The target is the nitrogen fixation protein NifU from Lactobacillales.

Target sequence: MRSKRLEMLYKTLIKEHSNNPSNKKSLADATGEIELFNPSCGDLIVVQFKLDGDILTEVCFEGQGCAISMASASMMSELMQGKTLNEVNNLIETFYQLVQGNEDIDTESLKDAVYLEGVSKFPTRIRCATLSWHALEQGLEEYE

Starting minibinder: QEYYESRRKFGMSVLEVFPIWAGALNNEQIVELYEALVRAEEEAETEEEFYEGLERVFLRFKNPEPIARGRALIARHRAAQQ

A model of the two together, with the target as the first chain:
């Protein structure tokens, strides 16, 4: 059970990231782009990225939706800058385990995104939290 | 169906369309807008048919200011077609 203090910090970070999102912009000459729409919440996201070899040099997004989906996209975009594709895949898998309520994971690697753990109790919120991560994952899978 | 993925068939981006409706539609209407946009794009064989379908989608929501901005967006794209 999460403490009341930790729950208040979670709400604060969600609000802060949703109101002042990191990397919410369009990329010129993006390597890849993926549009996903979550009909459960009405969330729309377009994730764009640039690759230099196997390094994800930029990750940006545009979109609109609930505070959870927008804050998660902001947190994801900050986390993934400059990561190798192997690191990105590991972080995506770690995040999926976090929001599904799995306990034996490396939460330190997720930085601010660790605070989205609370969505695991609400299936609709899980879909909101994962939207941008899934978009990035699909975009990278389509790139060869 | 957890998420909808879409490939754009014509040159108008959802990034140009959805901000017009920011704050004007509730979540149910946003889902309706997205589904109607996807259908309009799938049904169109030409860009002009797409623009006509897009305008019909905008009119369904009966919000005068977003409708006017949507028509202006369409007009800009028509002008760019040369």
């Amino acid at each position: 059970m999460r403490s009341k203090r930790l729950e208040m910090l979670y709400k604060t970070l969600i609000k802060e990231h949703s109101n002042n999102p990191s990397n919410k912009k369009s990329l010129a000459d993006a390597t890849g782009e993926i549009e996903l729409f979550n009909p459960s919440c009405g969330d729309l996201i377009v994730v764009q990225f640039k690759l230099d070899g196997d390094i994800l040099t930029e990750v940006c997004f545009e979109g609109q939706g609930c505070a959870i989906s927008m804050a998660s996209a902001s947190m994801m975009s900050e986390l993934m800058q400059g990561k190798t594709l192997n690191e990105v895949n590991n972080l995506i898998e770690t995040f999926y385990q976090l929001v599904q309520g799995n306990e034996d994971i490396d939460t330190e690697s997720l930085k601010d995104a660790v605070y989205l753990e609370g969505v695991s109790k609400f299936p609709t919120r899980i879909r909101c939290a994962t939207l941008s991560w899934h978009a990035l994952e699909q975009g990278l899978e389509e790139y060869e | 169906q957890e998420y909808y993925e879409s490939r754009r068939k014509f040159g108008m981006s959802v990034l140009e369309v959805f901000p017009i409706w920011a704050g004007a539609l509730n979540n149910e209407q946003i889902v309706e807008l997205y589904e109607a946009l996807v259908r309009a794009e799938e049904e169109a064989e030409t860009e002009e048919e797409f623009y006509e379908g897009l305008e019909r989608v905008f009119l369904r929501f009966k919000n005068p200011e977003p409708i006017a901005r949507g028509r202006a967006l369409i007009a800009r794209h028509r002008a760019a077609q040369q």

All structures and binding effects here, however plausible, are computed predictions, not measurements.

## Design 1: positions 2 and 34

Problem: I'm curious whether arginine in place of the binder's Glu2, with histidine in place of Tyr34, holds the target more firmly than the starting design, our first template.

Solution: No, less firmly, the prediction says, so the template stays. Glu2 lies against the target's Arg127, while Tyr34, on the second helix, hydrogen-bonds to the target's Glu35 and touches Phe37 and Leu44. The variant cannot be placed reliably. Arginine might repel Arg127 and histidine might cover less surface, but the effects cannot be separated.

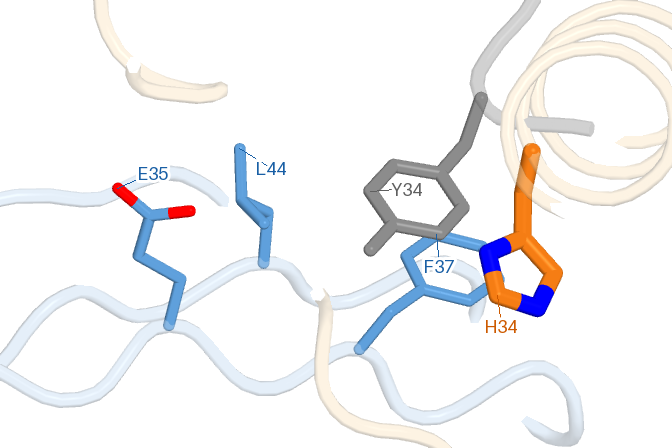
Histidine in place of Tyr34 near the target's Glu35, Phe37 and Leu44, with the old side chain gray, the new one orange and target residues blue. These views use one predicted model apiece and draw its polar contacts as dashes; only those that persist from model to model count as bonds in the text.

## Design 2: positions 15 and 18

Problem: Is methionine in place of Leu15, with tyrosine in place of Phe18, bad news for binding?

Solution: Yes, it's predicted to be bad news, and neither swap is kept. On the binder's first helix, Leu15 meets the target's Val46 and Glu62, and Phe18 meets Leu44 and Gln64. The variant has no dependable binding arrangement, so contacts cannot say which swap is responsible.

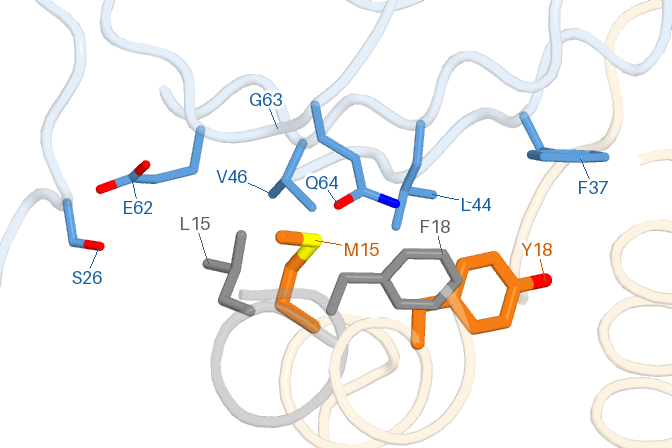
Methionine in place of Leu15 and tyrosine in place of Phe18, near the target's Leu44, Val46, Glu62 and Gln64.

## Design 3: positions 14 and 30

Problem: How's binding affected by lysine in place of Val14 and valine in place of Ile30?

Solution: Very positively in the model, and this becomes the template. Val14, on the first helix, touches the target's Glu35 and Leu44; lysine instead forms a salt bridge with Glu35. The binder's Arg8 switches its bridge from Glu35 to Glu33, Ser6 settles against Glu35, and Gln1 gains a backbone hydrogen bond to the target's Arg127. Val30 keeps isoleucine's contacts with the target's Phe37 and Gly42. Better charge pairing is a plausible explanation, though neither swap is tested alone.

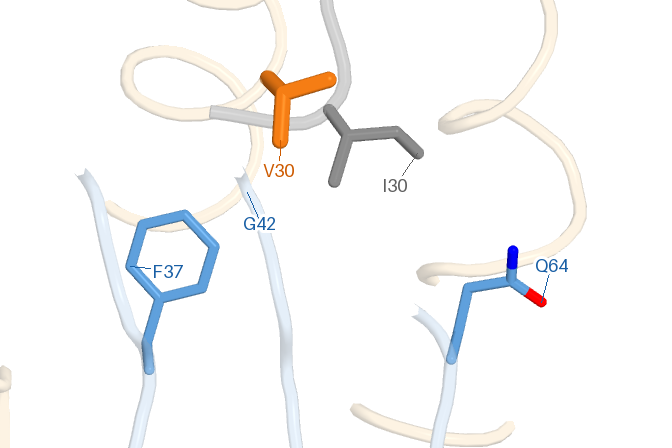
Valine in place of Ile30, near the target's Phe37, Gly42 and Gln64.

## Design 4: positions 1 and 6

Problem: I need a binder at least as good as the template. Does tyrosine in place of Gln1, with arginine in place of Ser6, clear that bar?

Solution: No, it's predicted to fall short and is dropped. Tyrosine keeps the backbone bond to the target's Arg127 but loses glutamine's contact with Pro39 and hydrogen bond to Ser40. Arg6, on the binder's strand, pairs with the target's Glu35 just as serine does, adding no salt bridge. The binder's Tyr3 also loses its bond to the target's Leu131 backbone, so the trouble may be a loosened N-terminus.

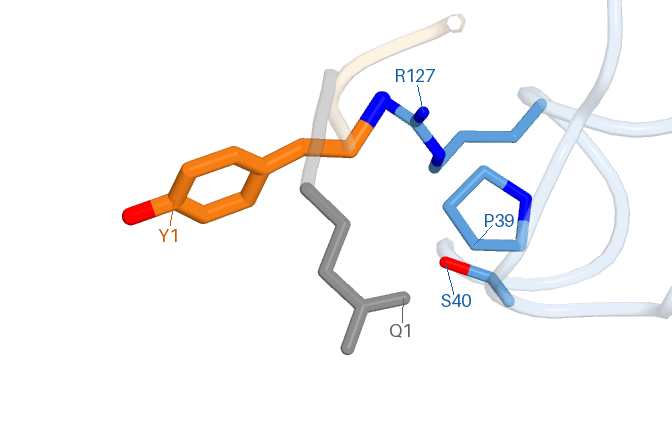
Tyrosine in place of Gln1, near the target's Pro39, Ser40 and Arg127.

## Design 5: positions 3 and 7

Problem: Does glutamate in place of Tyr3, with tryptophan in place of Arg7, grip the target more firmly than the template does?

Solution: No, far less firmly by prediction, and both are discarded. Tyr3, in the binder's opening loop, nestles among the target's Leu36, Asn38, Arg127, Leu131 and His134, hydrogen-bonding to Thr130 and nearby backbone. Arg7 forms a salt bridge with the target's Glu142. No trustworthy complex emerges for the variant. Putting a charge in a partly greasy pocket and removing an ion pair could each be costly.

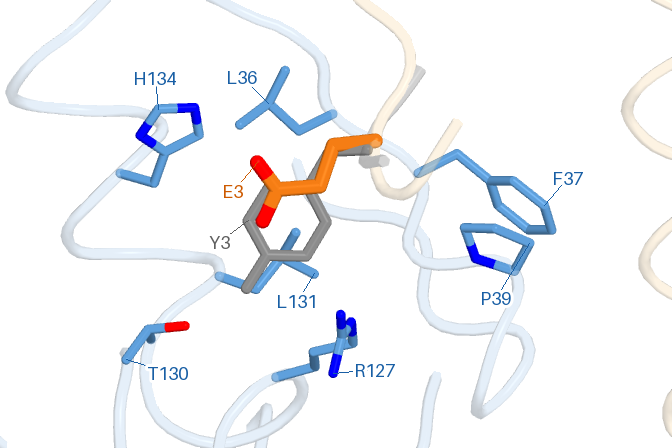
Glutamate in place of Tyr3, near the target's Leu36, Arg127, Thr130, Leu131 and His134.

## Design 6: positions 4 and 8

Problem: May I ask whether phenylalanine in place of Tyr4, with tyrosine in place of Arg8, spells trouble for binding?

Solution: Yes, serious trouble is predicted, and the template stands. Tyr4, on the strand, pairs backbones with the target's Phe37 and rests against that residue and Pro39. Arg8, in the following loop, bridges to the target's Glu33. The variant's placement is uncertain. Phenylalanine retains a ring, whereas tyrosine cannot supply arginine's charge, making position 8 the likelier suspect.

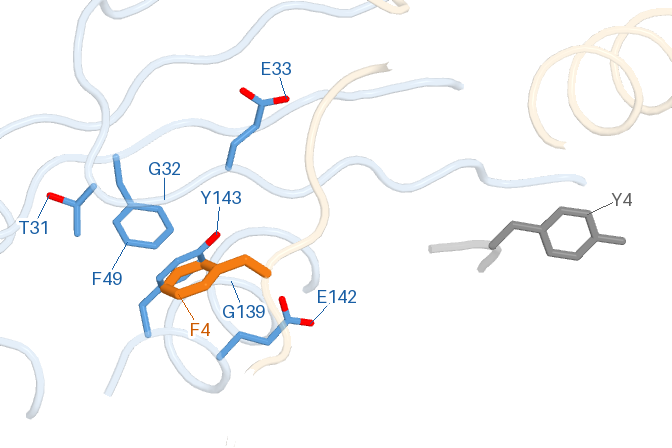
Phenylalanine in place of Tyr4, with the variant overlaid on the template's pose and target residues including Glu33, Phe49, Glu142 and Tyr143.

## Design 7: position 34

Problem: What does asparagine in place of Tyr34 do to binding?

Solution: The predicted effect is strongly negative, so tyrosine stays, and the variant finds no convincing position on the target. Tyrosine offers a ring to the target's Phe37 and Leu44 and a hydrogen bond to Glu35. Asparagine can hydrogen-bond too, but is probably too short and polar to do both jobs.

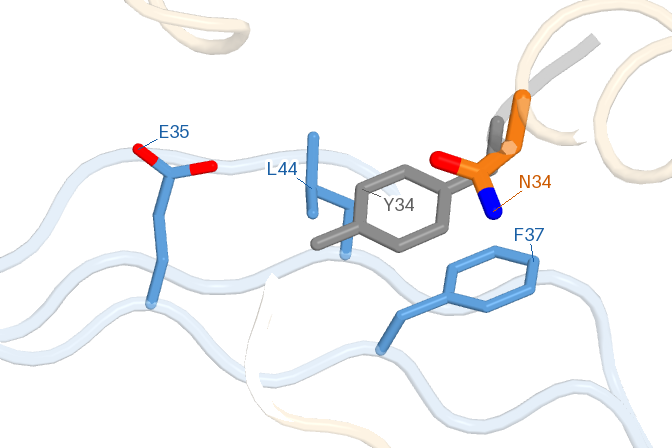
Asparagine in place of Tyr34, near the target's Glu35, Phe37 and Leu44.

## Design 8: positions 3 and 5

Problem: Does leucine in place of Tyr3, with serine in place of Glu5, at least equal the template?

Solution: No, it falls short in the calculation and is set aside. Leucine still touches the target's Asn38, Leu131 and His134, but loses Leu36, Arg127 and tyrosine's hydrogen bonds. On the strand, Ser5 gives up contact with the target's Ile34 and Leu36, escapes the like charge of Glu142 and bonds to Gln138. The binder's Gln1 also loses its bond to Arg127. An underfilled pocket at position 3 may outweigh any relief.

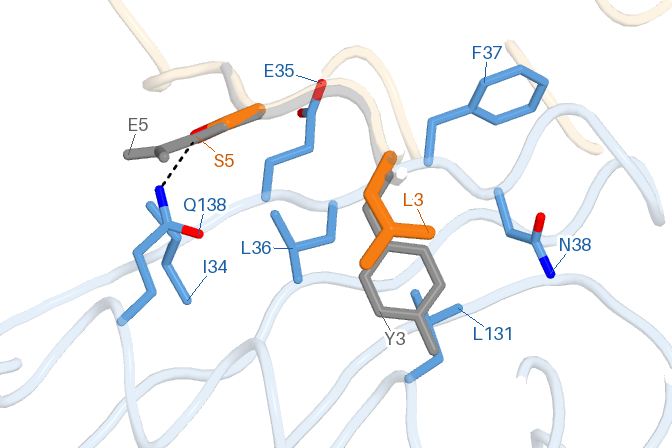
Leucine in place of Tyr3 and serine in place of Glu5, near the target's Ile34, Leu36, Asn38, Leu131 and Gln138.

## Design 9: positions 19 and 27

Problem: I wonder whether arginine in place of Pro19, with glutamine in place of Asn27, binds the target more firmly than the template does.

Solution: Yes, more firmly as modelled, and both enter the template. Pro19, on the first helix, touches only the target's Gln64. Arginine keeps that contact, forms a salt bridge with Glu62 and bonds to the Gly63 backbone, despite nearby Lys24. On the second helix, Asn27 merely grazes the target's Cys41; the longer glutamine rests against it and bonds to the backbone of Pro39 and Ser40. Either swap, or both, could account for the gain.

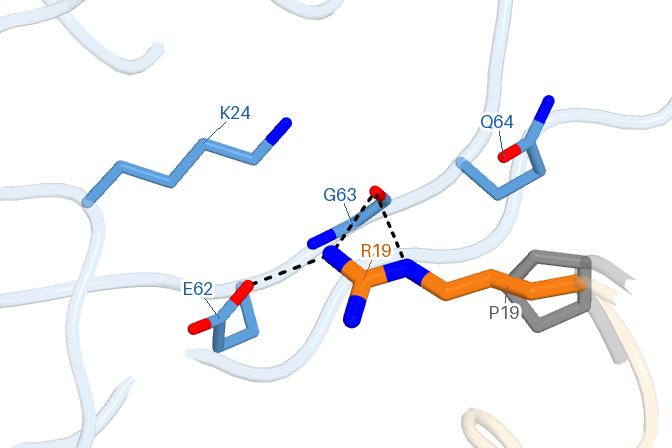
Arginine in place of Pro19, near the target's Lys24, Glu62, Gly63 and Gln64.

## Design 10: position 3

Problem: Is phenylalanine in place of Tyr3 bad news for binding?

Solution: No, it's predicted to be neither good nor bad, and the template keeps tyrosine. Phenylalanine loses the hydrogen bonds and a contact with the target's Phe37, yet still sits among Leu36, Asn38, Arg127, Leu131 and His134. The ring apparently matters more than the hydroxyl.

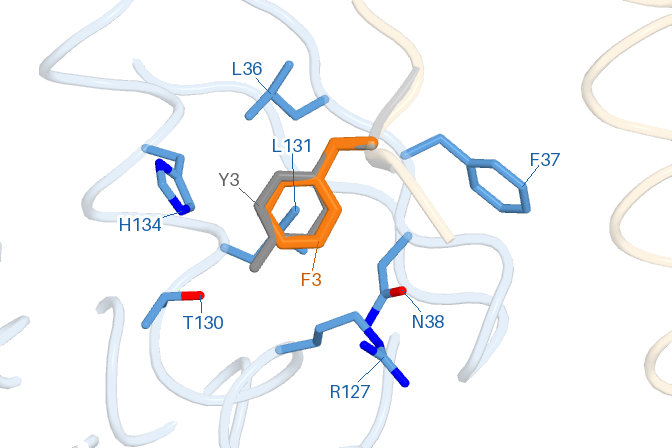
Phenylalanine in place of Tyr3, near the target's Leu36, Asn38, Arg127, Leu131 and His134.

## Design 11: positions 7 and 8

Problem: How does binding respond to asparagine in place of Arg7 and lysine in place of Arg8?

Solution: Very negatively, by prediction, so both arginines stay. Arg7 touches the target's Ile34 and bridges to Glu142, while Arg8 bridges to Glu33. Neither replacement holds a lasting contact, even though lysine is positive. The binder's Glu5 and Ser6 gain hydrogen bonds, but Glu5 nears the target's Glu142, and Arg19 slips from its Gly63 and Gln64 partners. Arginine's reach and broad charged tip may matter in this loop.

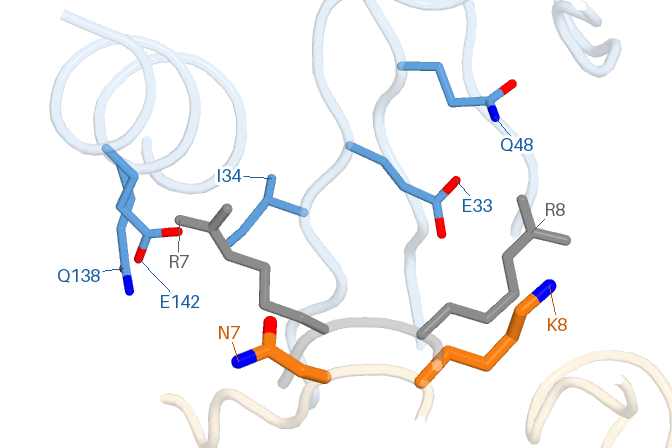
Asparagine in place of Arg7 and lysine in place of Arg8, near the target's Glu33, Ile34 and Glu142.

## Design 12: position 30

Problem: I need something no worse than the template. Does arginine in place of Val30 qualify?

Solution: Yes, it roughly matches in the prediction, though valine is retained. From the second helix, arginine still touches the target's Gly42 but trades contact with Phe37 for a hydrogen bond to the Cys41 backbone. The binder's Gln27 now leans on the target's Ser40 instead of bonding to it. Gains and losses seem to cancel.

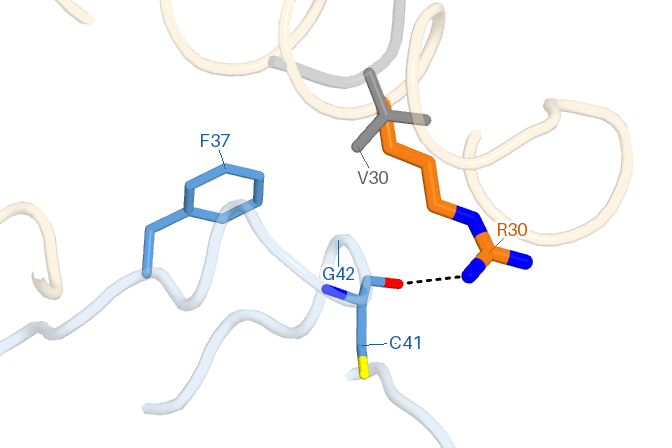
Arginine in place of Val30, near the target's Phe37, Cys41 and Gly42.

## Design 13: position 5

Problem: Does alanine in place of Glu5 leave the target bound more firmly than the template does?

Solution: No, about as firmly in the model, and glutamate stays. Glu5 lies against the target's Ile34 and Leu36, whereas alanine only brushes Glu35, Leu36 and Gln138. The binder's Arg7 loses its Ile34 contact too. This side chain seems to contribute little overall, which points toward leucine as the problem in design 8.

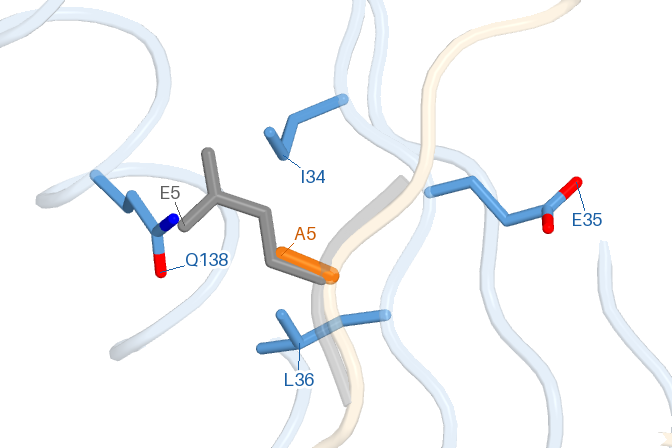
Alanine in place of Glu5, near the target's Ile34, Glu35, Leu36 and Gln138.

## Design 14: positions 3 and 8

Problem: Would phenylalanine in place of Tyr3, with alanine in place of Arg8, be bad news for binding?

Solution: Yes, very bad news is predicted, and the template is unchanged. Phenylalanine again fills its pocket, but alanine loses the salt bridge and all regular contact with the target's Glu33. The binder's Ser6 and Arg7 also shift their contacts, and Glu5 approaches the target's Glu142. Since phenylalanine alone is neutral on this template, losing Arg8 is very likely the cause.

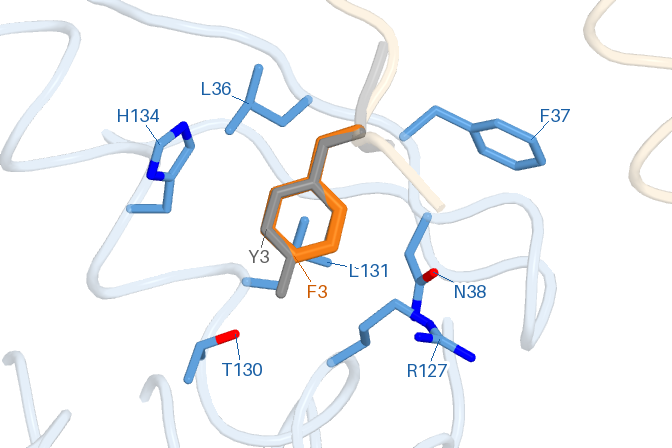
Phenylalanine in place of Tyr3, near the target's Leu36, Phe37, Thr130, Leu131 and His134.

## Design 15: position 14

Problem: How's binding affected by arginine in place of Lys14?

Solution: Very negatively, says the prediction, so lysine stays. Both form a salt bridge with the target's Glu35, so that contact doesn't explain the drop. However, the binder's Ser6, Arg7 and Arg8 lose their snug fit against the target's Glu35, Ile34 and Glu33, respectively, and Glu5 nears Glu142. The bulkier arginine may disturb the neighbouring strand and loop.

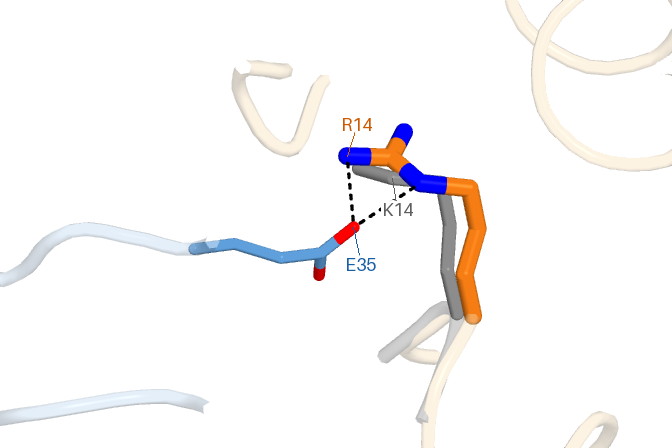
Arginine in place of Lys14, beside the target's Glu35.

## Design 16: position 18

Problem: Does tyrosine in place of Phe18 clear the bar set by the template?

Solution: Yes, it's predicted to surpass it, and becomes the new template. The ring keeps its contacts with the target's Phe37, Leu44 and Gln64, and adds a hydrogen bond to the Gly42 backbone. That bond probably explains the gain, although the binder's Val30 loses touch with Phe37. The setback in design 2 may therefore reflect its methionine, or its different template.

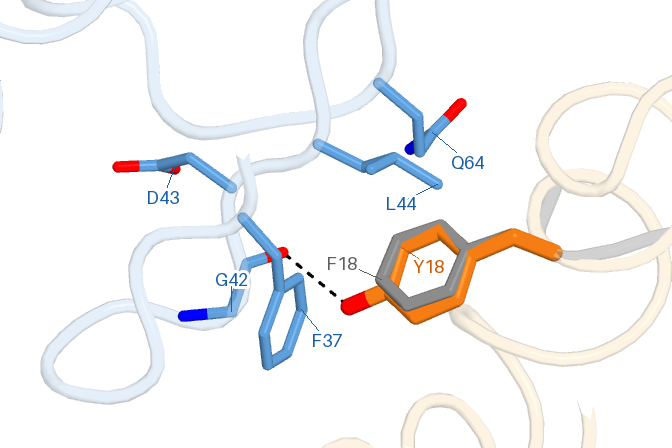
Tyrosine in place of Phe18, near the target's Phe37, Gly42, Leu44 and Gln64.

## Design 17: positions 8 and 19

Problem: I'm curious whether serine in place of Arg8, with leucine in place of Arg19, tightens the template's hold on the target.

Solution: No, the predicted hold is far weaker, and neither is kept. Serine scarcely reaches the target's Glu33. Leucine still touches Gln64 but loses the Glu62 salt bridge and the Gly63 bond, and the binder's Gln27 loses its bond to the target's Pro39. Removing charge partners from both acidic sites probably contributes, in unknown proportions.

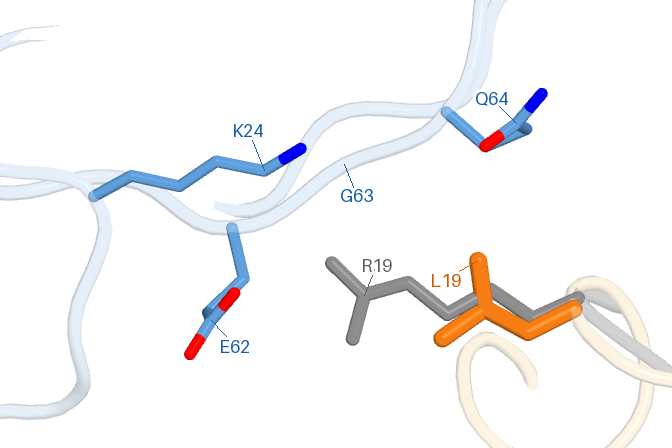
Leucine in place of Arg19, near the target's Lys24, Glu62, Gly63 and Gln64.

## Design 18: positions 15 and 22

Problem: Is isoleucine in place of Leu15, with leucine in place of Ala22, bad news for binding?

Solution: Yes, the model makes it very bad news, and both are dropped. Isoleucine keeps the target's Leu44, Val46 and Glu62 as neighbours but loses Gly63. Further along the first helix, Leu22 presses on the target's Gln64, which alanine only skims, while the binder's Arg19 loses Gly63 and Gln64. Added bulk may displace that arginine, or isoleucine's branching may alter the helix's fit.

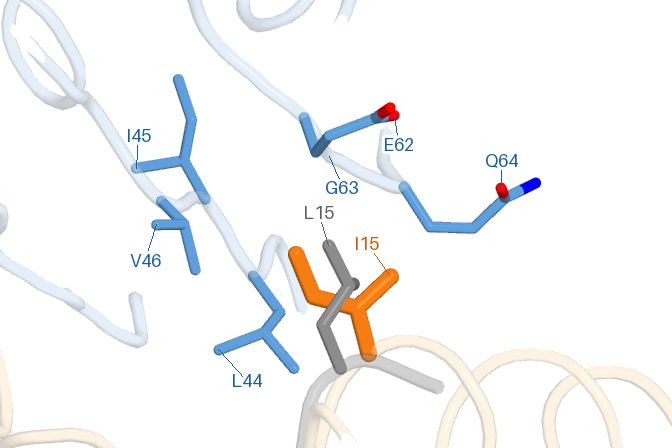
Isoleucine in place of Leu15, near the target's Leu44, Val46, Glu62 and Gly63.

## What this target wants

The best design overall is design 16, predicted to bind far better than the start. It carries Lys14, Tyr18, Arg19, Gln27 and Val30.

Final sequence: QEYYESRRKFGMSKLEVYRIWAGALNQEQVVELYEALVRAEEEAETEEEFYEGLERVFLRFKNPEPIARGRALIARHRAAQQ

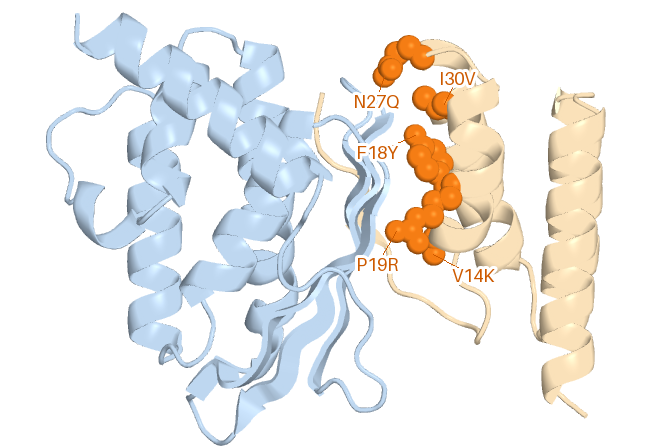
The final complex, with the target pale blue, the binder pale orange and side chains that differ from the start as orange spheres.

The predictions favor a binder strand paired, through Tyr4 and Ser6, with the target's Phe37 and Glu35, and positive side chains facing the target's glutamates: Arg7 for Glu142, Arg8 for Glu33, Lys14 for Glu35 and Arg19 for Glu62. The evidence is clearest for Arg8, and for lysine over arginine at position 14.

They also favor an aromatic ring at binder position 3, beside the target's Leu131 and His134, and tyrosines at 18 and 34, which cover the target's Phe37 and Leu44 while making hydrogen bonds. The binder's Leu15 and Gln27 extend the interface, though neither is tested alone. Position 5 tolerates alanine, and position 30 tolerates arginine.

The swaps to avoid, on these predictions, are those that remove Arg8, shrink Tyr34 or give up the ring at position 3. Bulk near Arg19 deserves caution, and even keeping a charge does not guarantee the same fit.